Mutating a minibinder against a MerR family transcriptional regulator

The target was a MerR family transcriptional regulator from Hyphomicrobiales, possibly a single domain of the full protein. Its site combined a helical surface with a neighbouring arginine-rich loop.

Target sequence: MDLSIGELSRRTSVKVPTIRYYEQVGLLSPPARTEGRQRRYGEAEAARLNFIRHARELGFELEAIRELLELSGSPDRSCAEADAIARRQMEAVERRIGQLTALRGELERMITECGHGHVCECRVIQVLADHGQCAHAQH

Starting minibinder, 71 residues: GLSPKERLAREFEAFLEEFEEAMASGRMSAEDAAYFERRFEEFNELFYEYDMDDELDSMLVRAWMRLMDAQ

Here is the predicted structure of the unmutated complex.
């Protein structure tokens, strides 16, 4: 298979500038720069890009993804390294679940208090007004 | 005059200044973000077509990722 970067983008659902970013940071091997200035991609690049996309969807940071890609290319290496990476991600997921659970509890309480009637007494409005902008809220 | 490559570089630099001002404002609407996303994609296609130098390419893709991370 011999794909242009546009064909690779469509096949993997990864935007072209993101593919190029992954090349710059070393997650994808840069293709040979040949006459005609076209980058050409094969099955290995598509598979690697799909791996990166799925890991990003699961919330892995780029450095963790790099380690996982290196491990997948070295089948004789111990699974303990991959396990350690996944355990760190599980801890991050558990922290996020805790944050969302607390948020849900706060919202449930606000909804119960608001059920007594008026916007000026509405806890949802009060909490949002008191917390101000959330432009830099934790993720 | 300017060659096509030089004109593209100047257009991109002006666009990047517009983008940086919008990022610094902290008030980028969803419509603004969609505009910048479309413009980045257009520049990306032109940079590929004209084989722009690696420094400009790096500026483009790093600014693109800043936009994506801000969403």
């Amino acid at each position: 298979m011999d794909l242009s970067i546009g064909e690779l983008s469509r096949r993997t659902s990864v935007k072209v500038p993101t593919i190029r970013y992954y090349e710059q940071v070393g997650l994808l091997s840069p293709p040979a720069r040949t006459e005609g200035r076209q980058r050409r991609y094969g099955e290995a690049e598509a598979a690697r890009l799909n791996f990166i996309r799925h890991a990003r969807e699961l919330g892995f940071e780029l450095e963790a993804i790099r380690e996982l890609l290196e491990l997948s290319g070295s089948p004789d290496r111990s699974c303990a390294e991959a396990d350690a990476i996944a355990r760190r991600q599980m801890e991050a997921v558990e922290r996020r679940i805790g944050q969302l659970t607390a948020l849900r509890g706060e919202l449930e309480r606000m909804i119960t208090e608001c059920g007594h009637g008026h916007v000026c007494e509405c806890r949802v409005i009060q909490v949002l007004a008191d917390h101000g902008q959330c432009a830099h809220a934790q993720h | 005059g300017l060659s096509p490559k030089e004109r593209l570089a100047r257009e991109f630099e002006a666009f990047l200044e517009e983008f940086e001002e919008a990022m610094a404002s902290g008030r980028m609407s969803a419509e603004d973000a969609a505009y910048f996303e479309r413009r980045f994609e257009e520049f990306n296609e032109l940079f590929y077509e004209y084989d722009m130098d690696d420094e400009l390419d790096s500026m483009l893709v790093r600014a693109w990722m800043r936009l994506m991370d801000a969403q």

All structures and effects on binding were computed, not measured.

At the start, binder helix 2 formed salt bridges from Glu37 and Glu41 to target Lys15, while its Asn44 lay against target Pro17 and Arg20. Asp51, in the following binder loop, paired with target Arg37. On binder helix 3, Asp57 paired with target Arg20 and Ser58 hydrogen-bonded to target Gln24. Further along, Val61, Trp64 and Met65 covered the target's Lys15, Pro17, Thr18, Arg20 and Tyr21. Each step mutated the current lead, the best binder so far, and was judged against it.

The first step, p.Arg62Ile, ranked lower than the starting design. Arg62, on helix 3, had only grazed target Tyr21 and Gln24, yet the isoleucine variant could not be placed reliably. Such light contacts did not explain the loss.

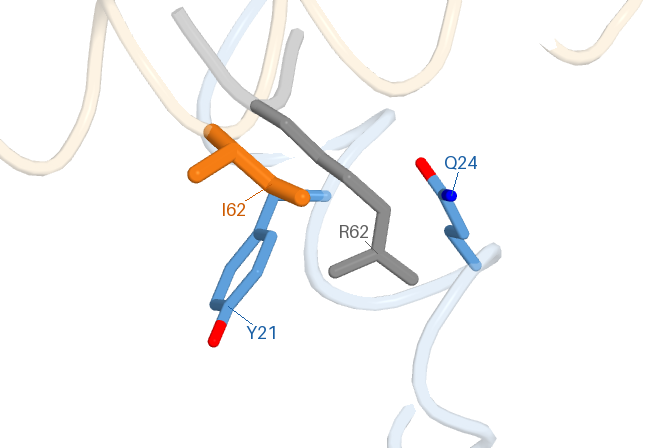
Close-up of p.Arg62Ile, with the old side chain in gray, the new one in orange, and target Tyr21 and Gln24 in blue. These views use one predicted model apiece and draw its polar contacts as dashes; the text counts only contacts that most of the models share.

On helix 2, p.Tyr48Pro was predicted to diminish binding. The tyrosine had brushed target Ile5, Arg37, Gln38 and Arg39, and no dependable pose emerged with proline. Lacking a backbone amide hydrogen, proline may have disturbed the helix.

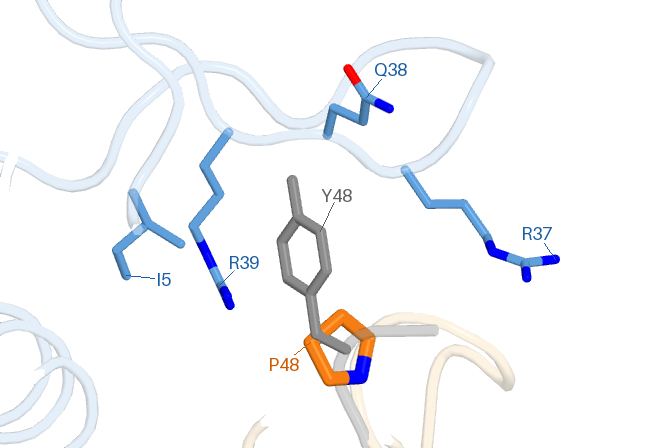
The p.Tyr48Pro variant laid onto the earlier pose, with target Ile5, Arg37, Gln38 and Arg39.

The mutation p.Glu37Asp scored above the starting design and became the current lead. The shorter acid on helix 2 gave up the salt bridge to target Lys15, found no steady partner, and the pose shifted. Binder Glu41 also lost its bridge to Lys15, while binder Asn44 and Asp51 stopped packing against target Pro17 and Arg37, respectively. In exchange, binder Tyr48 settled against target Arg37 and Arg39, and binder Asp57 gained a hydrogen bond to target Gln24. The benefit probably came from this new seating.

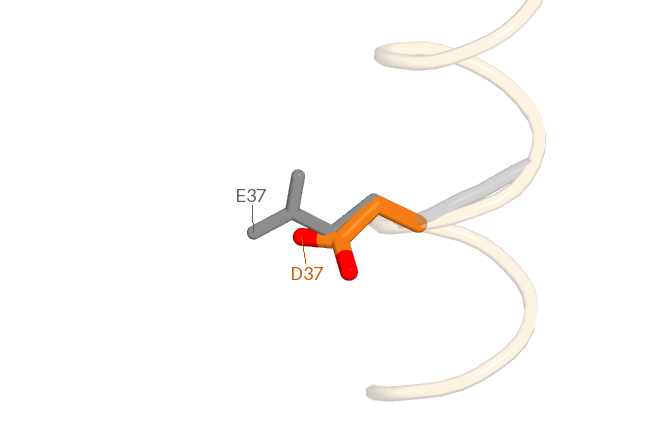
Close-up of p.Glu37Asp, with the old binder laid onto the new pose and no target residue near enough to draw.

Next, p.Asp57Thr was predicted to be harmful. From helix 3, the aspartate had formed a salt bridge with target Arg20 and hydrogen-bonded to target Gln24 through both backbone and side chain. Threonine left the pose uncertain, plausibly because a neutral, branched side chain could not replace the charge pair.

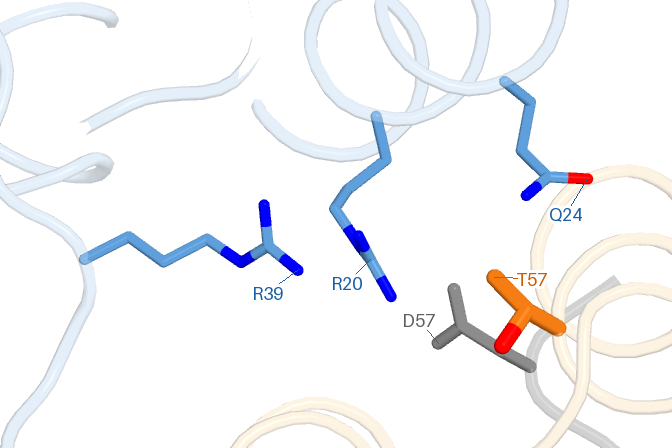
The site of p.Asp57Thr, with target Arg20, Gln24 and Arg39.

At the adjacent position, p.Ser58His was predicted to boost binding and was carried forward. In the current lead, serine had been only marginally in touch with target Gln24, whereas histidine packed against it. The larger ring seemed to supply contact surface that serine lacked.

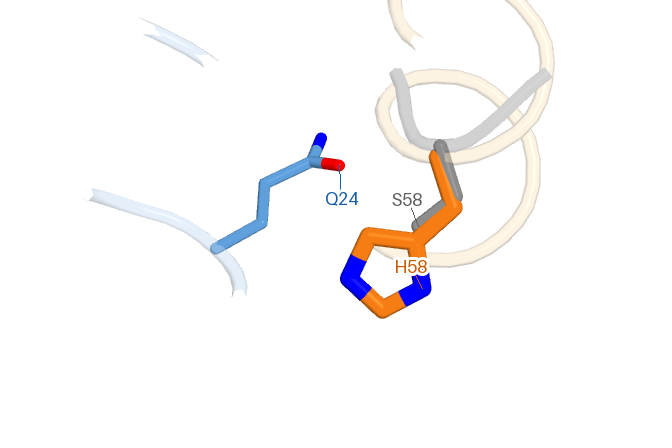
Close-up of p.Ser58His beside target Gln24.

With p.Trp64Glu, the design ranked far lower. The indole on helix 3 had rested on target Val16 and Pro17, and the glutamate variant had no trustworthy pose. A flexible, charged side chain was probably a poor cover for this nonpolar patch.

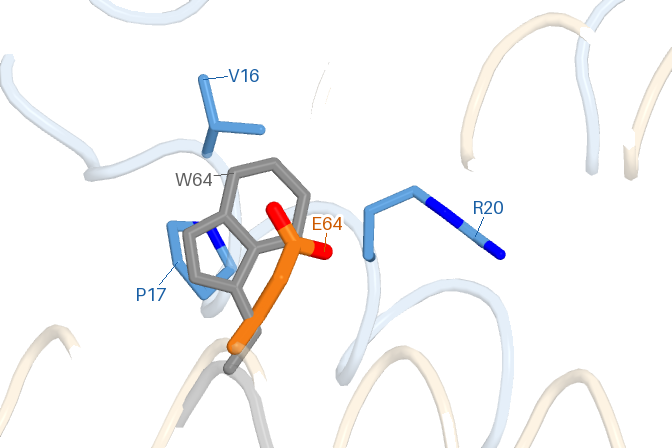
View of p.Trp64Glu with target Val16, Pro17 and Arg20.

One helical turn earlier, p.Val61Ala scored far below the current lead. Valine had nestled among target Arg20, Tyr21 and Gln24, but with alanine the binder could not be positioned with confidence. Trimming the side chain likely left a gap in the middle of the interface.

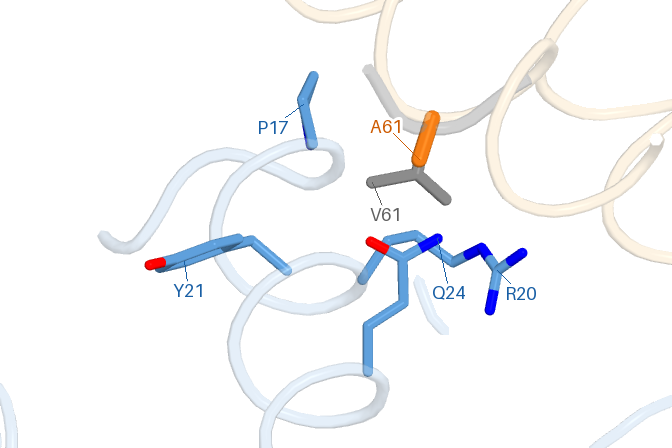
The mutation p.Val61Ala among target Pro17, Arg20, Tyr21 and Gln24.

The step p.Tyr48Asn was predicted to diminish binding sharply. By now the tyrosine lay against target Arg33, Arg37, Gln38 and Arg39 and hydrogen-bonded to the backbone of target Ala32. Asparagine offered only a hydrogen bond to Arg39. Binder Asp51 switched its salt bridge from target Arg33 to Arg37, and binder Asn44 lost its packing against target Arg20. A small polar group apparently could not stand in for a broad ring on this loop.

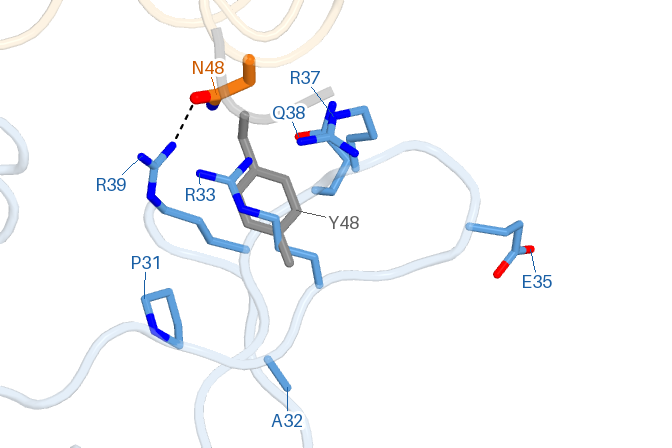
Close-up of p.Tyr48Asn with target residues including Ala32, Arg33, Arg37, Gln38 and Arg39.

Also on helix 2, p.Glu45Asn ranked lower. Glutamate had skimmed target Ile5, Gln38 and Arg39, while asparagine held no lasting contact. Binder Asn44 no longer packed against target Arg20, and binder Tyr48 lost its bond to the backbone of target Ala32. Either the shorter reach or the missing charge could have been responsible.

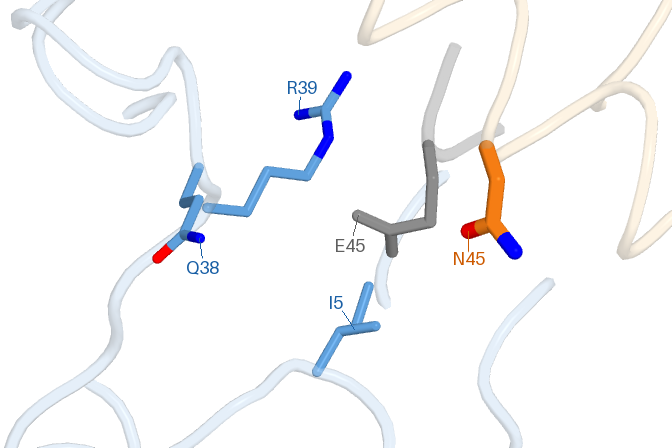
The site of p.Glu45Asn, with target Ile5, Gln38 and Arg39.

The mutation p.Phe47Leu was predicted to be helpful and joined the current lead. Neither side chain at this helix 2 position made steady contact with the target, so the effect was presumably indirect, perhaps through the binder's own packing. Target Arg39 gained a hydrogen bond from binder Asn44 and a salt bridge from binder Asp57, although binder Tyr48 let go of the backbone of target Ala32.

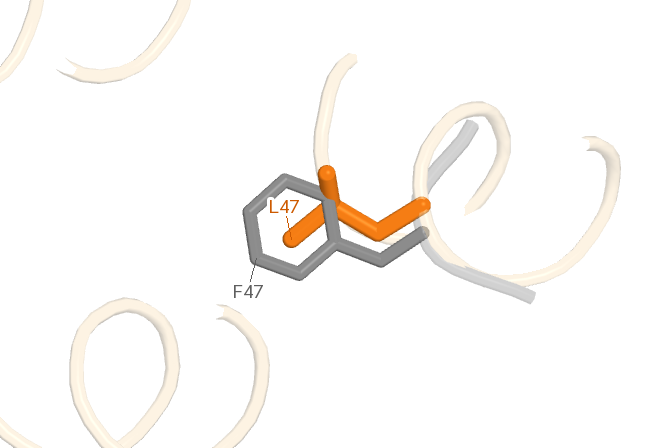
Close-up of p.Phe47Leu, with no target residue close enough to show.

Back on helix 3, p.His58Asp scored below the current lead. Histidine's packing against target Gln24 was exchanged for a hydrogen bond to the same residue. Together with the earlier serine, this suggested that covering Gln24 was worth more here than offering it a small polar partner.

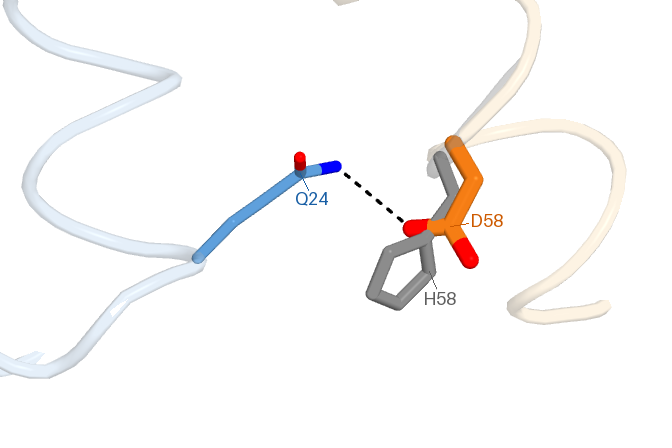
View of p.His58Asp next to target Gln24.

The p.Tyr48Asp variant ranked far lower. Aspartate formed salt bridges with target Arg33 and Arg39, and its backbone hydrogen-bonded to target Arg37, but the ring's packing across the loop was gone. Binder Asp51 gained a salt bridge to Arg37, while binder Asn44 lost its packing against target Arg20 and its hydrogen bonds to Arg39. Even among arginines, complementary charge seemed unable to make up for the aromatic surface.

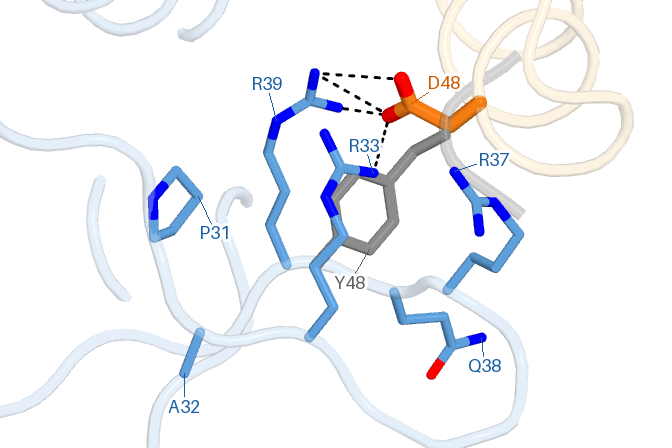
The mutation p.Tyr48Asp with target Pro31, Ala32, Arg33, Arg37, Gln38 and Arg39.

The step p.Glu45Gln was predicted to be harmless, ranking about level with the current lead, and was not adopted. Where glutamate had lightly touched target Ile5, Arg37, Gln38 and Arg39, glutamine hydrogen-bonded to the Arg37 backbone. The negative charge therefore looked dispensable, making short reach the likelier problem with asparagine.

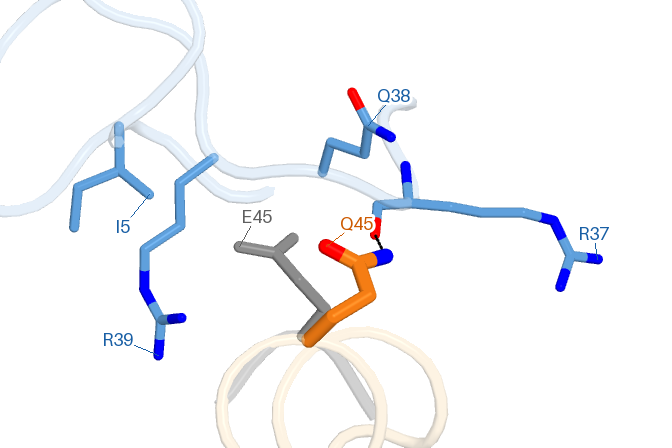
Close-up of p.Glu45Gln with target Ile5, Arg37, Gln38 and Arg39.

At the same position, p.Glu45Lys scored far below the current lead. Glutamate's glancing contacts gave way to a complex with no reliable arrangement. Since a neutral side chain had been tolerated, repulsion between lysine and target Arg37 and Arg39 was a reasonable explanation.

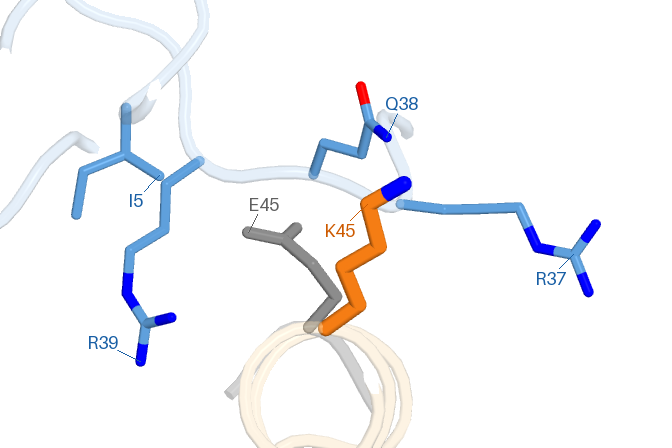
The p.Glu45Lys variant laid onto the earlier pose, with target Ile5, Arg37, Gln38 and Arg39.

The neighbouring mutation p.Asn44Pro was predicted to be very harmful. Asparagine had packed against target Arg20 and hydrogen-bonded to both it and target Arg39, with its backbone also bonding to Arg39. The proline variant yielded no convincing pose. Loss of the polar side chain and distortion of helix 2 may both have contributed.

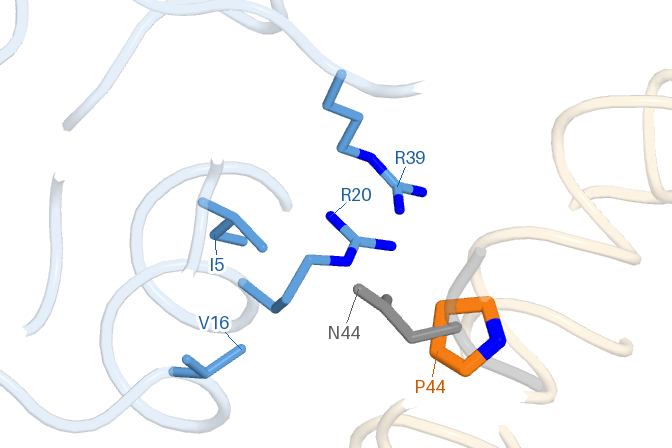
The p.Asn44Pro variant laid onto the earlier pose, with target Ile5, Val16, Arg20 and Arg39.

With p.Tyr48Phe, the ranking was essentially unchanged, and tyrosine stayed. Phenylalanine preserved the packing against target Arg33, Arg37, Gln38 and Arg39, kept the hydrogen bond from its own backbone to Arg33, and also reached target Pro31. This pointed to the ring as the useful part, with the hydroxyl adding little.

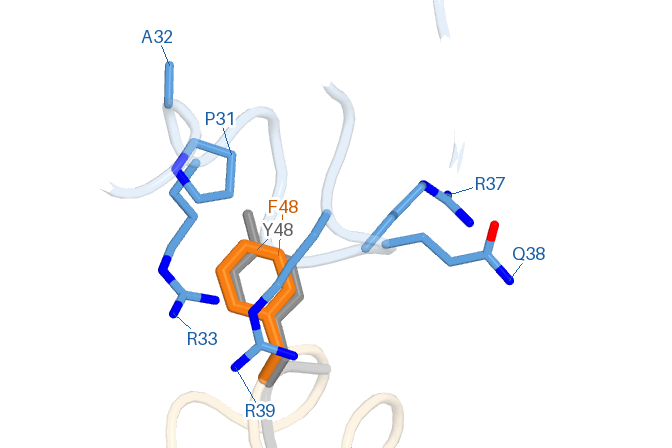
View of p.Tyr48Phe with target Pro31, Ala32, Arg33, Arg37, Gln38 and Arg39.

On helix 3, p.Val61Ser was predicted to diminish binding greatly. Valine's fit against target Arg20, Tyr21 and Gln24 was replaced by an ill-defined pose. Like alanine, serine probably lacked the nonpolar bulk to fill this space, and its hydroxyl brought no evident compensation.

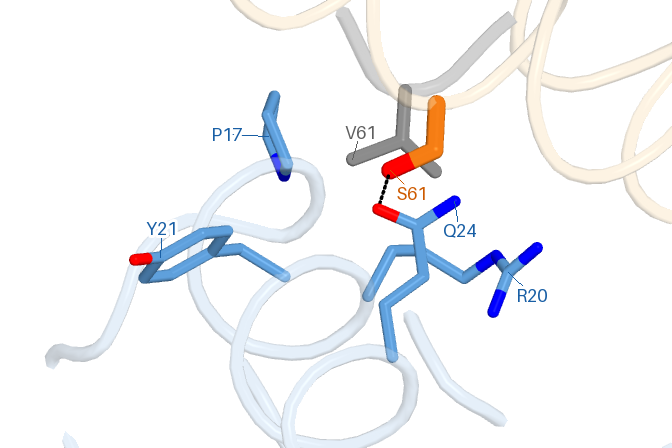
The site of p.Val61Ser, with target Pro17, Arg20, Tyr21 and Gln24.

The mutation p.Tyr48Trp scored on a par with the current lead, which was retained. The indole lay against target Pro31, Arg33, Gln38 and Arg39, and a hydrogen bond to the backbone of target Arg37 replaced tyrosine's packing on that residue. The bond from the binder backbone to Arg33 persisted. The loop appeared to accept aromatic rings of different sizes.

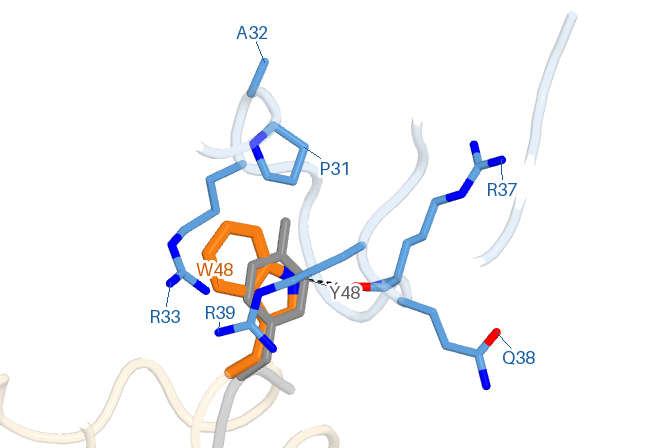
Close-up of p.Tyr48Trp with target Pro31, Ala32, Arg33, Arg37, Gln38 and Arg39.

The p.Trp64Tyr variant ranked far lower than the current lead. Tryptophan had covered target Val16 and Pro17, and tyrosine produced no credible pose. Aromatic character alone seemed insufficient here, perhaps because the patch called for the size and shape of an indole.

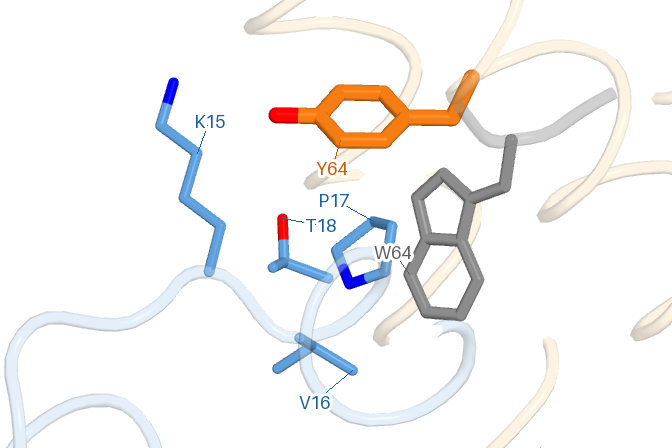
View of p.Trp64Tyr with target Lys15, Val16, Pro17 and Thr18.

The best design overall was p.Glu37Asp/p.Phe47Leu/p.Ser58His. It ranked far higher than the starting design, and its interface was predicted with confidence.

Final sequence: GLSPKERLAREFEAFLEEFEEAMASGRMSAEDAAYFDRRFEEFNELLYEYDMDDELDHMLVRAWMRLMDAQ

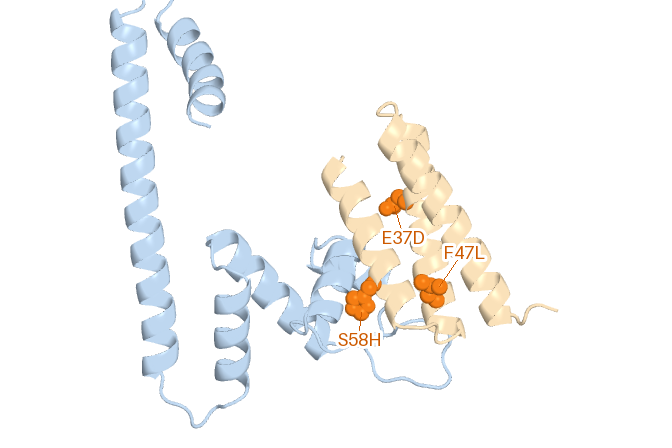
The whole final complex, with the target in pale blue, the binder in pale orange, and the side chains of p.Glu37Asp/p.Phe47Leu/p.Ser58His as orange spheres.

Against the target's helical surface, the predictions favored close packing from binder helix 3: valine at 61 among target Arg20, Tyr21 and Gln24, tryptophan at 64 over target Val16 and Pro17, and histidine at 58 against Gln24. Binder Met65 and Met68 extended this surface but were not varied. Against the target's loop, they favored an aromatic ring at binder position 48, with tyrosine, phenylalanine and tryptophan about equal. Between these regions, binder Asn44 and Asp57 supplied hydrogen bonds and negative charge for target Arg20 and Arg39. Glutamate or glutamine suited binder position 45, and binder Asp37, Leu47 and Arg62 were preferred despite little or no direct contact.

The predictions argued against proline at binder positions 44 and 48, small polar or acidic replacements for the ring at 48, lysine or asparagine at 45, threonine at 57, aspartate at 58, a smaller side chain at 61, and glutamate or even tyrosine in place of the tryptophan at 64.